# Fitting an antibody Fv to the charged surface of SdhE

The site on SdhE, an FAD assembly factor from Alphaproteobacteria, mixes arginines and acidic residues with small nonpolar patches. A binder has to cover those patches while compensating the charged and polar groups that it takes out of water. All structures and outcomes here are computed, and none is measured by experiment.

Target sequence: MTDDLTVMRKKLLFRAEHRGFKEADIVIGGFVRSRLEVLDREGLDALELLLSAPDQELYAWIMEREAVPAERDASLIADIRRFVAAGGAKQL

Starting Fv: VH: EVQLQQSGAELVKPGASVKLSCKASGYTFTSYEMHWVKQRPGQGLEWIGLIYPQSGGAYYNEKFKTRATLTVDKSSSTAYMQLSSLTSEDSAVYYCARPNSVRSGGGMDVWGTGTTVTVSS VL: QIVLTQSPALMAASPGEKVTITCSVSSSIYNLSLHWYQQKSETSPKPWIYGTSNLASGVPIRFSGSGSGTSYSLTISSLEAEDAATYYCQQDWGTLFTFGGGTKLEIK

Co-folded model of the target and the binder:
Amino acid sequence: MTDDLTVMRKKLLFRAEHRGFKEADIVIGGFVRSRLEVLDREGLDALELLLSAPDQELYAWIMEREAVPAERDASLIADIRRFVAAGGAKQL
Amino acid sequence: EVQLQQSGAELVKPGASVKLSCKASGYTFTSYEMHWVKQRPGQGLEWIGLIYPQSGGAYYNEKFKTRATLTVDKSSSTAYMQLSSLTSEDSAVYYCARPNSVRSGGGMDVWGTGTTVTVSS
Amino acid sequence: QIVLTQSPALMAASPGEKVTITCSVSSSIYNLSLHWYQQKSETSPKPWIYGTSNLASGVPIRFSGSGSGTSYSLTISSLEAEDAATYYCQQDWGTLFTFGGGTKLEIK
Repeated sequence: MTDDLTVMRKKLLFRAEHRGFKEADIVIGGFVRSRLEVLDREGLDALELLLSAPDQELYAWIMEREAVPAERDASLIADIRRFVAAGGAKQL
Repeated sequence: EVQLQQSGAELVKPGASVKLSCKASGYTFTSYEMHWVKQRPGQGLEWIGLIYPQSGGAYYNEKFKTRATLTVDKSSSTAYMQLSSLTSEDSAVYYCARPNSVRSGGGMDVWGTGTTVTVSS
Repeated sequence: QIVLTQSPALMAASPGEKVTITCSVSSSIYNLSLHWYQQKSETSPKPWIYGTSNLASGVPIRFSGSGSGTSYSLTISSLEAEDAATYYCQQDWGTLFTFGGGTKLEIK
């Protein structure tokens, strides 16, 4: 019996890698793939909520083109911003 | 038990370089960022940057970018920081630190033992 | 760059007193991005409070954290001698991590 975390990780990876345009797939999918195995349930829940955002808005927050809304997880977005700046997405 | 063991104290001359090490144990080295932090005597903490051990990609505080180089050796689970063109302002304790896995940005939950660097003529 | 200003820089208090240390942030940040560390003489910093109000493992319940926006605090409800240390706040909202200047707490 596959536990809930295993199923959740597979679902989140798929959603992260199929965002609807190439730049978002690379950036968001790359970050999720790099973090998926070390996030606990709380981290996976936070990631799931973040991935519910529209692709263009999420990408604009990550690229610092728009401010992060107060209701969104700014610390997780900051992690993605650092990951992108360090060239981590290119490794995937 | 998660541990970050840092290399021993360094006494170096101005203009030289130093390479500090941070050996990780008790966790999957390639799954966490490694951060570096500077503390001058009697002063606060200053963030130098981070490295992603899986890729070797690094992100720097601009203040340190021209003189600091972060690297890793995945086979030995060891992170390194090289600091060049040393001046007396580089005399400090240098820490490596690993972030909390709960929600990225949950703070630094494991700190290394610290390496004291003294730059003197 | 997000600047953290701690106050007071130095304080002394008697055992049993309530102590409050503040961290002012130069622009509003998300409270889950504000953390506290305890550092004693000649030792590494220890995680103390993360995400404004969550106690790190082993931290006594007399400690608490609170705040939002630009104003954050660490409170010790009844000071004990072992609480003498320097306390630092730190933020990870922006891509550059920054620390407060520290508050050195001494026991009278």

Numbering is sequential along each chain and follows no antibody scheme. Binder residues are marked heavy or light, and unmarked residues belong to SdhE. Each candidate is made from the best design so far and compared with it.

## Heavy CDR3 and CDR1 near Val38

Candidate 1 is heavy R103L, replacing a CDR3 arginine that lies against Glu42 and forms a salt bridge with Asp73. Taken on its own, the edit appears to disfavor predicted binding and is dropped. No reliable pose emerges, perhaps because leucine offers nothing to this acidic neighborhood.

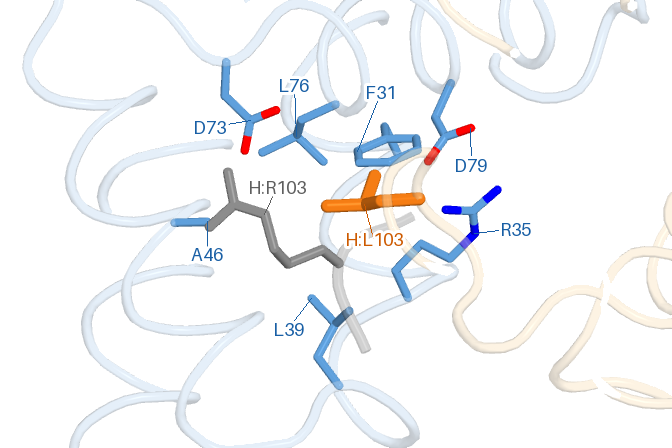
Heavy R103L is overlaid on the earlier pose near Leu39, Asp73 and Leu76, with the old side chain gray, the new one orange and target residues blue. In every panel, a dashed line is a polar contact in that particular model; a bond that most other predictions lack is treated as absent in the text.

Candidate 2, heavy S101L, changes a CDR3 serine that only grazes Val38 and Leu39. With it in place, modelled binding is stronger, and the edit is kept. The leucine rests on Arg35 and Val38, and the added nonpolar burial probably outweighs a lost contact between heavy Ser55 and Gln91.

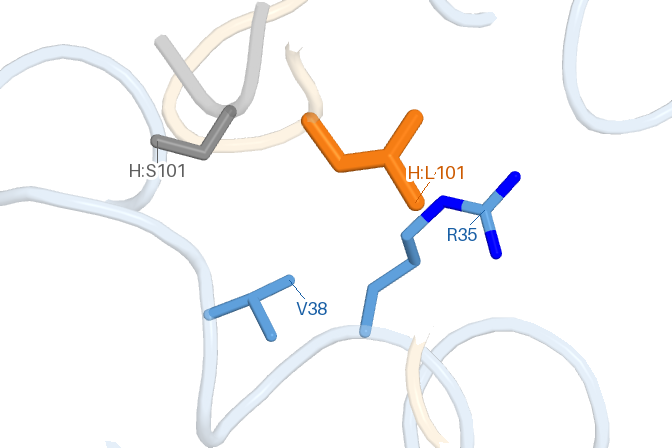
Heavy S101L is shown with Arg35 and Val38.

Candidate 3 is heavy V102S, where valine sits against Asp40 and shares a backbone hydrogen bond with it. Incorporating the edit is expected to leave affinity about the same, so valine stays. Serine makes its own hydrogen bond to Asp40, plausibly an even trade.

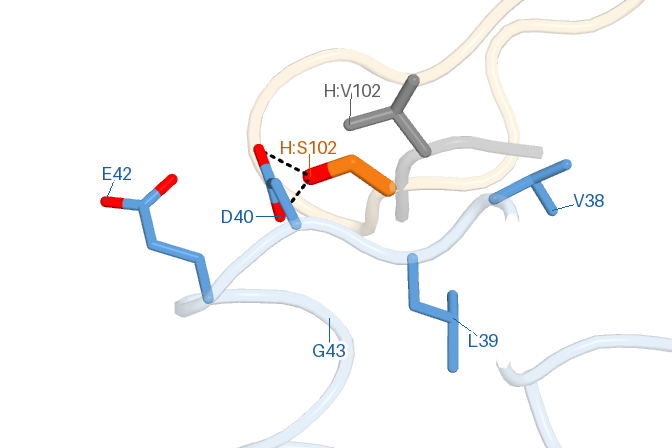
Heavy V102S is shown with Leu39, Asp40 and Glu42.

Candidate 4, heavy Y32R, replaces a CDR1 ring that covers Val38. Think of it as a predicted downgrade to binding, and one that is not kept. Arginine hardly reaches Val38, which suggests that this patch prefers a broad nonpolar face.

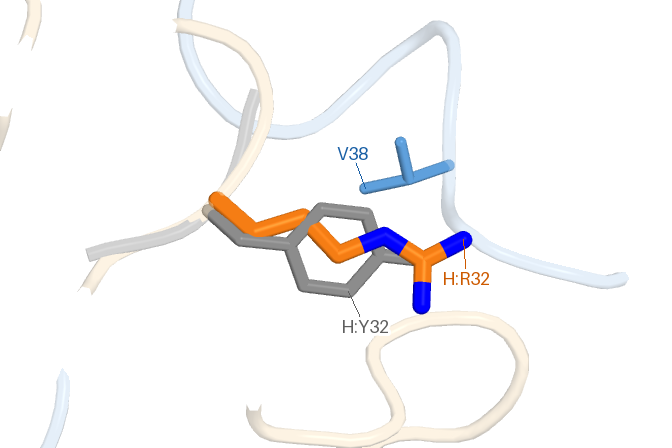
Heavy Y32R is shown with Val38.

## Heavy CDR2 and the neighboring loops

Candidate 5 is heavy Y52F, at a CDR2 tyrosine that contacts Phe83 and Ala86 and hydrogen-bonds to the Phe83 backbone. By itself, the edit appears neutral for computed binding, and tyrosine stays. Phenylalanine lies against Arg82, Phe83 and Ala86, while light-chain hydrogen bonds to Ser75 and Arg82 disappear. The ring seems to matter more than its hydroxyl.

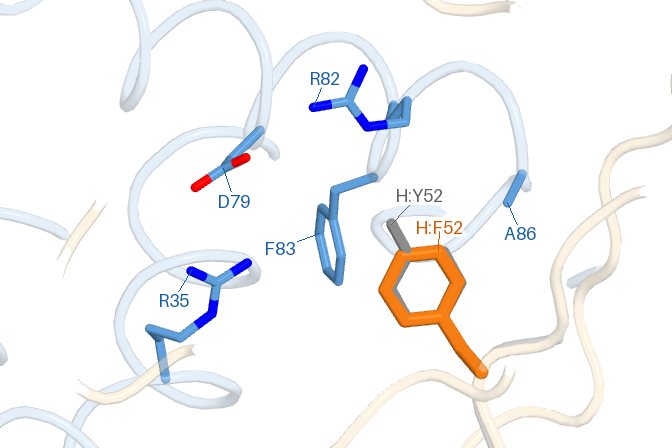
Heavy Y52F is shown with Arg82, Phe83 and Ala86.

Candidate 6 combines heavy Y52I, heavy L101D and light W93F. The old residues contact Phe83 and Ala86, Arg35 and Val38, and Ala74, respectively. With these edits in place, predicted binding is far weaker, and all are dropped. The pose is uncertain. Shrinking aromatic side chains and putting a charge by Val38 could each contribute.

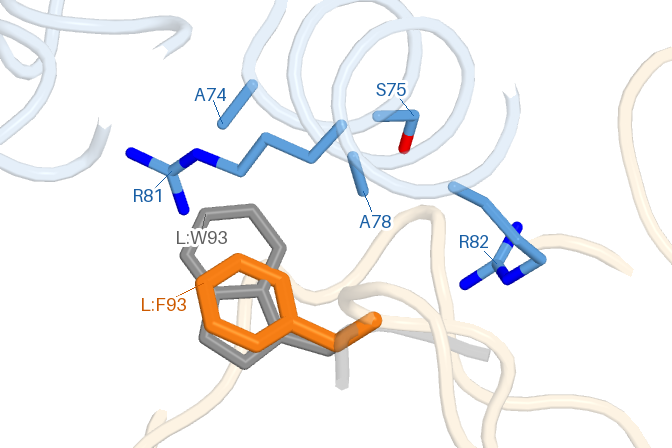
Light W93F is overlaid on the earlier pose near Ala74, Ser75 and Ala78.

Candidate 7 pairs heavy L101S, removing the leucine on Arg35 and Val38, with heavy S104G, removing a serine on Leu76. The pair is expected to reduce affinity and is set aside. Heavy Ser101 touches Val38 and bonds to its backbone, while heavy Arg103 moves its salt bridge from Glu42 to Asp73. Lost leucine packing is a likely cause, given candidate 2.

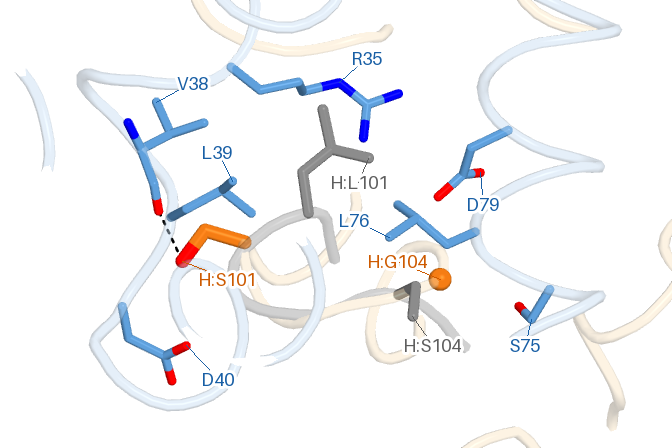
Heavy L101S and S104G are shown with Arg35, Val38, Ser75 and Leu76.

Candidate 8 carries heavy E33W, heavy S104R and light W93L. These replace the CDR1 glutamate paired with Arg35, the serine on Leu76 and the tryptophan on Ala74. Think of the set as a large predicted downgrade to binding; it is discarded. The model cannot place the complex reliably, so lost charge pairing and crowding are only possible explanations.

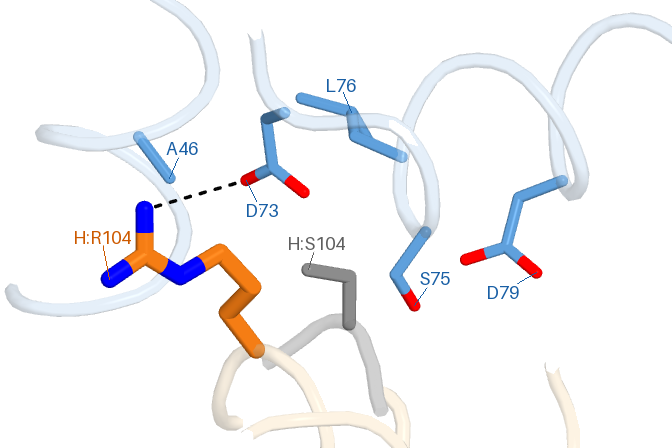
Heavy S104R is shown with Asp73, Leu76 and Asp79.

Candidate 9, heavy Y52P, again changes the tyrosine on Phe83 and Ala86. Taken alone, it appears to disfavor modelled binding strongly and is dropped. There is no dependable pose, but proline removes the aromatic surface and may also distort the loop.

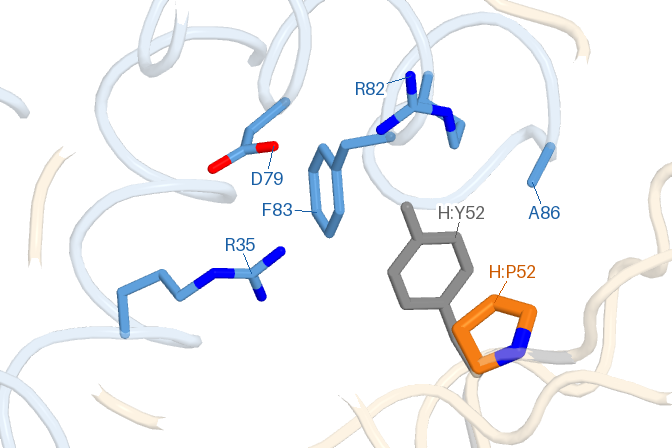
Heavy Y52P is overlaid on the earlier pose near Arg82, Phe83 and Ala86.

Candidate 10 is heavy L50Y, at a CDR2 leucine that scarcely reaches Arg82. With it in place, computed binding is stronger, and this becomes the best design so far. Tyrosine lies against Arg82 and Ala86 and hydrogen-bonds to the Arg82 backbone, so its longer reach and polar tip probably both help. Heavy Glu33 switches its salt bridge from Arg35 to Arg82. Heavy Tyr52 gives up Ala86 and its bond to Phe83, bonding to Arg35 instead.

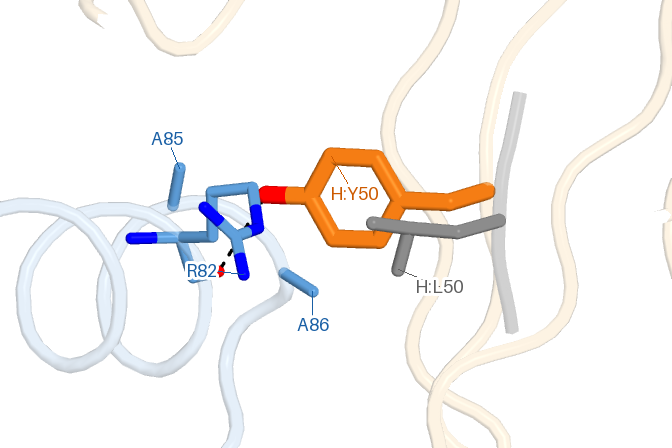
Heavy L50Y is shown with Arg82, Ala85 and Ala86.

## Heavy-chain contacts around Asp40 and Ala86

Candidate 11 joins heavy Y59H, at a CDR2 tyrosine on Ala85, with heavy V102S, at the valine on Asp40. Incorporating both is predicted to boost affinity, and they carry forward. Histidine only brushes Ala85, while serine contacts Asp40 and bonds to it backbone to backbone.

Heavy Glu33 regains Arg35 as heavy Tyr52 releases it, heavy Ser104 shifts its hydrogen bond from Asp79 to Asp73, and heavy Gly105 bonds to Ser75. This reworked polar network may explain the gain. Neither edit can take the credit alone, since heavy V102S is about neutral in the earlier background and heavy Y59H is not tried separately.

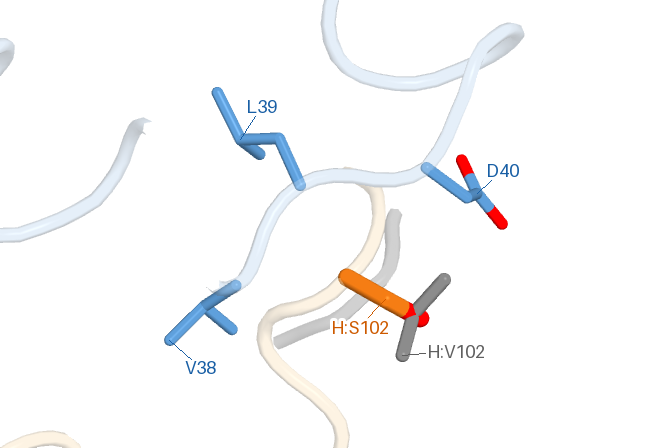
Heavy V102S is shown with Val38, Leu39 and Asp40.

Candidate 12 makes heavy S55G and G57D in CDR2, where the serine hydrogen-bonds to the Ala86 backbone and the glycine just skims Ala86. Think of the pair as a downgrade to modelled binding; neither is kept. Heavy Gly55 loses that bond, although heavy Asp57 gains a backbone bond to Ala86, contact with Ala86 and Gly87, and a salt bridge to Lys90. The contacts do not readily explain the result.

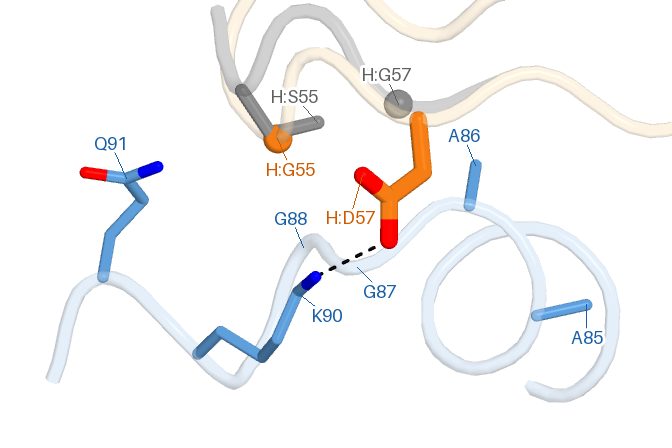
Heavy S55G and G57D are shown with Ala86, Gly87 and Lys90.

Candidate 13 combines heavy Y32W, at the ring on Val38, with heavy E33R, at the glutamate bridging Arg35 and Arg82. Together they appear to disfavor predicted binding strongly and are dropped. No trustworthy pose results. Repulsion from the target's arginines is plausible, though the bulkier tryptophan may contribute.

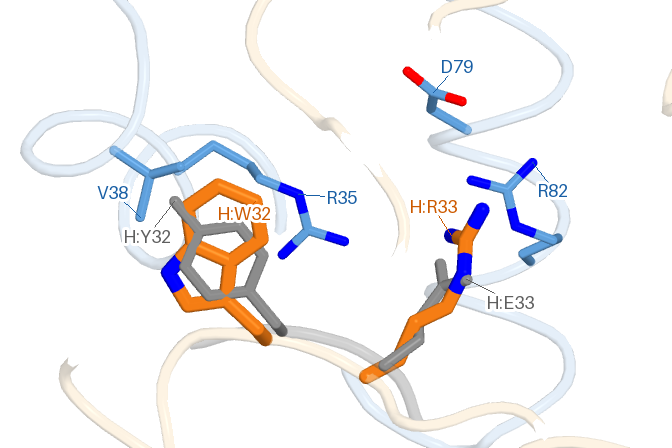
Heavy Y32W and E33R are overlaid on the earlier pose near Arg35, Val38 and Arg82.

Candidate 14 carries heavy Y52M, S104G and G105A. The tyrosine now rests on Phe83 and Gly88, the serine bonds to Asp73 and touches Ser75 and Leu76, and the glycine backbone bonds to Ser75. With these edits in place, computed binding is far weaker, and none is kept. Methionine contacts Arg82, Phe83 and Ala86, heavy Gly104 touches little, and the alanine backbone bonds to Asp79. Losing the ring may matter, as may the loss of heavy Ser55's bond to Ala86.

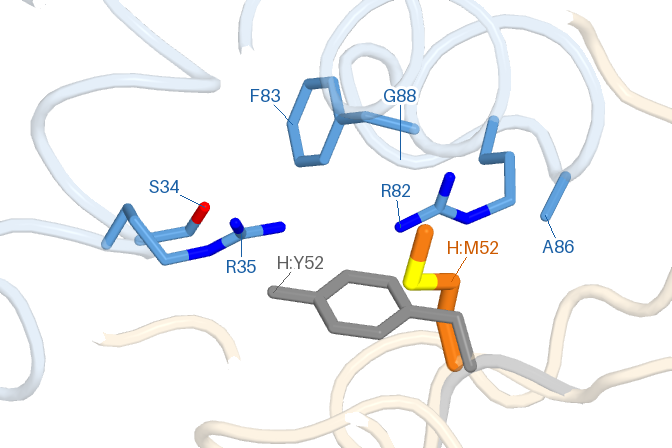
Heavy Y52M is shown with Arg82, Phe83, Ala86 and Gly88.

Candidate 15 makes heavy Y50R, S55T and S102R, at residues that hydrogen-bond to the backbones of Arg82, Ala86 and Asp40, respectively. Incorporating them is expected to reduce affinity sharply, so they are discarded. The pose is unresolved. A positive charge beside Arg82 is one suspect, but no edit is isolated.

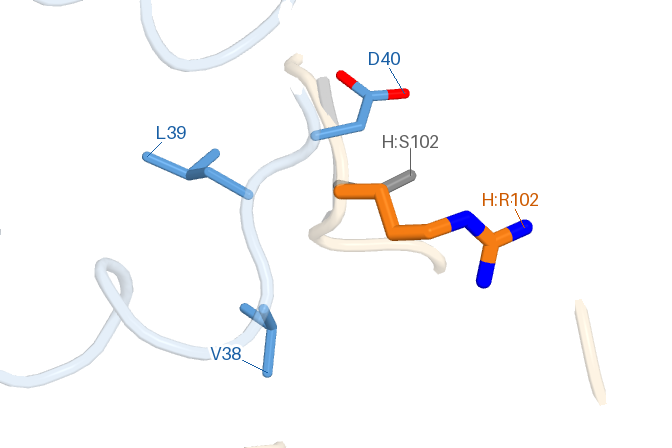
Heavy S102R is shown with Val38, Leu39 and Asp40.

## Both chains around the Ser75 loop

Candidate 16 combines heavy Y52L, heavy S104N and light Y30H. It changes the ring on Phe83 and Gly88, the serine bonded to Asp73, and a light CDR1 ring spanning Asp73 to Ser75. Think of it as a predicted downgrade to binding, which is not carried forward. Leucine contacts Phe83 and Ala86, asparagine only grazes Asp40 and Gly43, and histidine retains just Ala74. Heavy Ser55 and heavy Ser102 also lose their hydrogen bonds, suggesting a generally looser fit.

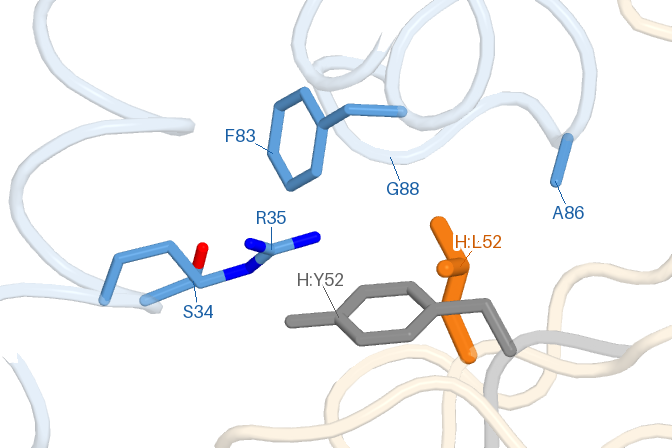
Heavy Y52L is shown with Phe83, Ala86 and Gly88.

Candidate 17 pairs heavy E33G, removing the partner of Arg35 and Arg82, with light S33H, at a serine in faint contact with Ser75. Taken together, they appear to disfavor computed binding strongly and are dropped. The complex cannot be placed with confidence. The missing salt bridges are a likely cause, though histidine could also crowd the loop.

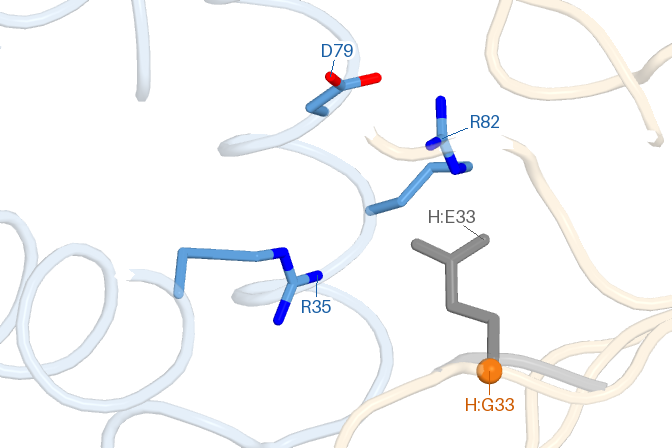
Heavy E33G is overlaid on the earlier pose near Arg35, Asp79 and Arg82.

Candidate 18 carries heavy S104G, light L32F and light D92S. The serine contacts Asp73, Ser75 and Leu76, the CDR1 leucine only brushes Asp73 and Ser75, and the CDR3 aspartate scarcely meets Ala78 and Arg82. With these edits in place, predicted binding is stronger, and all are kept.

Phenylalanine settles on Ser75, while the new glycine and serine touch little. Light Tyr30 gains a hydrogen bond to Asp73, heavy His59 meets Ala85, and heavy Gly105 moves its backbone bond from Ser75 to Asp79. Heavy Arg103 loses a salt bridge to Asp40. Closer packing around Ser75 may explain the gain, but the edits' shares are unknown.

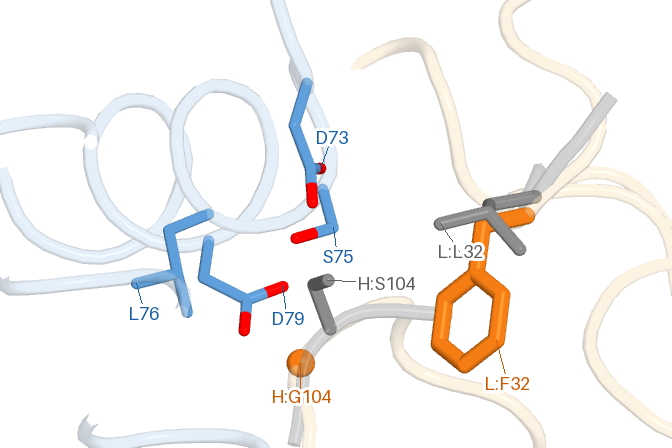
Heavy S104G and light L32F are shown with Asp73, Ser75, Leu76 and Asp79.

## The whole interface

Candidate 18 is the best overall and is predicted to bind far better than the start. It carries heavy L50Y, Y59H, S101L, V102S and S104G, with light L32F and D92S.

Final Fv: VH: EVQLQQSGAELVKPGASVKLSCKASGYTFTSYEMHWVKQRPGQGLEWIGYIYPQSGGAHYNEKFKTRATLTVDKSSSTAYMQLSSLTSEDSAVYYCARPNLSRGGGGMDVWGTGTTVTVSS VL: QIVLTQSPALMAASPGEKVTITCSVSSSIYNFSLHWYQQKSETSPKPWIYGTSNLASGVPIRFSGSGSGTSYSLTISSLEAEDAATYYCQQSWGTLFTFGGGTKLEIK

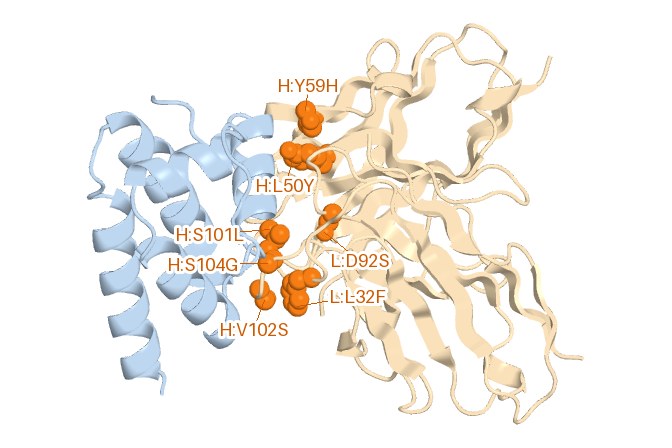
The final complex shows SdhE in pale blue and the binder in pale orange, with side chains that differ from the start as orange spheres.

The predictions favor an acidic residue at heavy 33 to pair with Arg35 and Arg82, surrounded by nonpolar and aromatic surface. Single edits support leucine at heavy 101 against Arg35, tyrosine at heavy 50 against Arg82 and Ala86, an aromatic ring at heavy 52 on Phe83, and tyrosine at heavy 32 on Val38. They also favor arginine over leucine at heavy 103, near Glu42.

The evidence for heavy 33 and the remaining positions comes from combined edits and is less certain. It favors aromatics at light 30, 32 and 93 along Asp73 to Ala78, a small residue at heavy 104, and hydrogen bonds to the target backbone from heavy 55 and 102. The predictions argue against arginine at heavy 32, proline at heavy 52 and, more tentatively, aliphatic residues at heavy 52 or positive charge at heavy 33 and 50.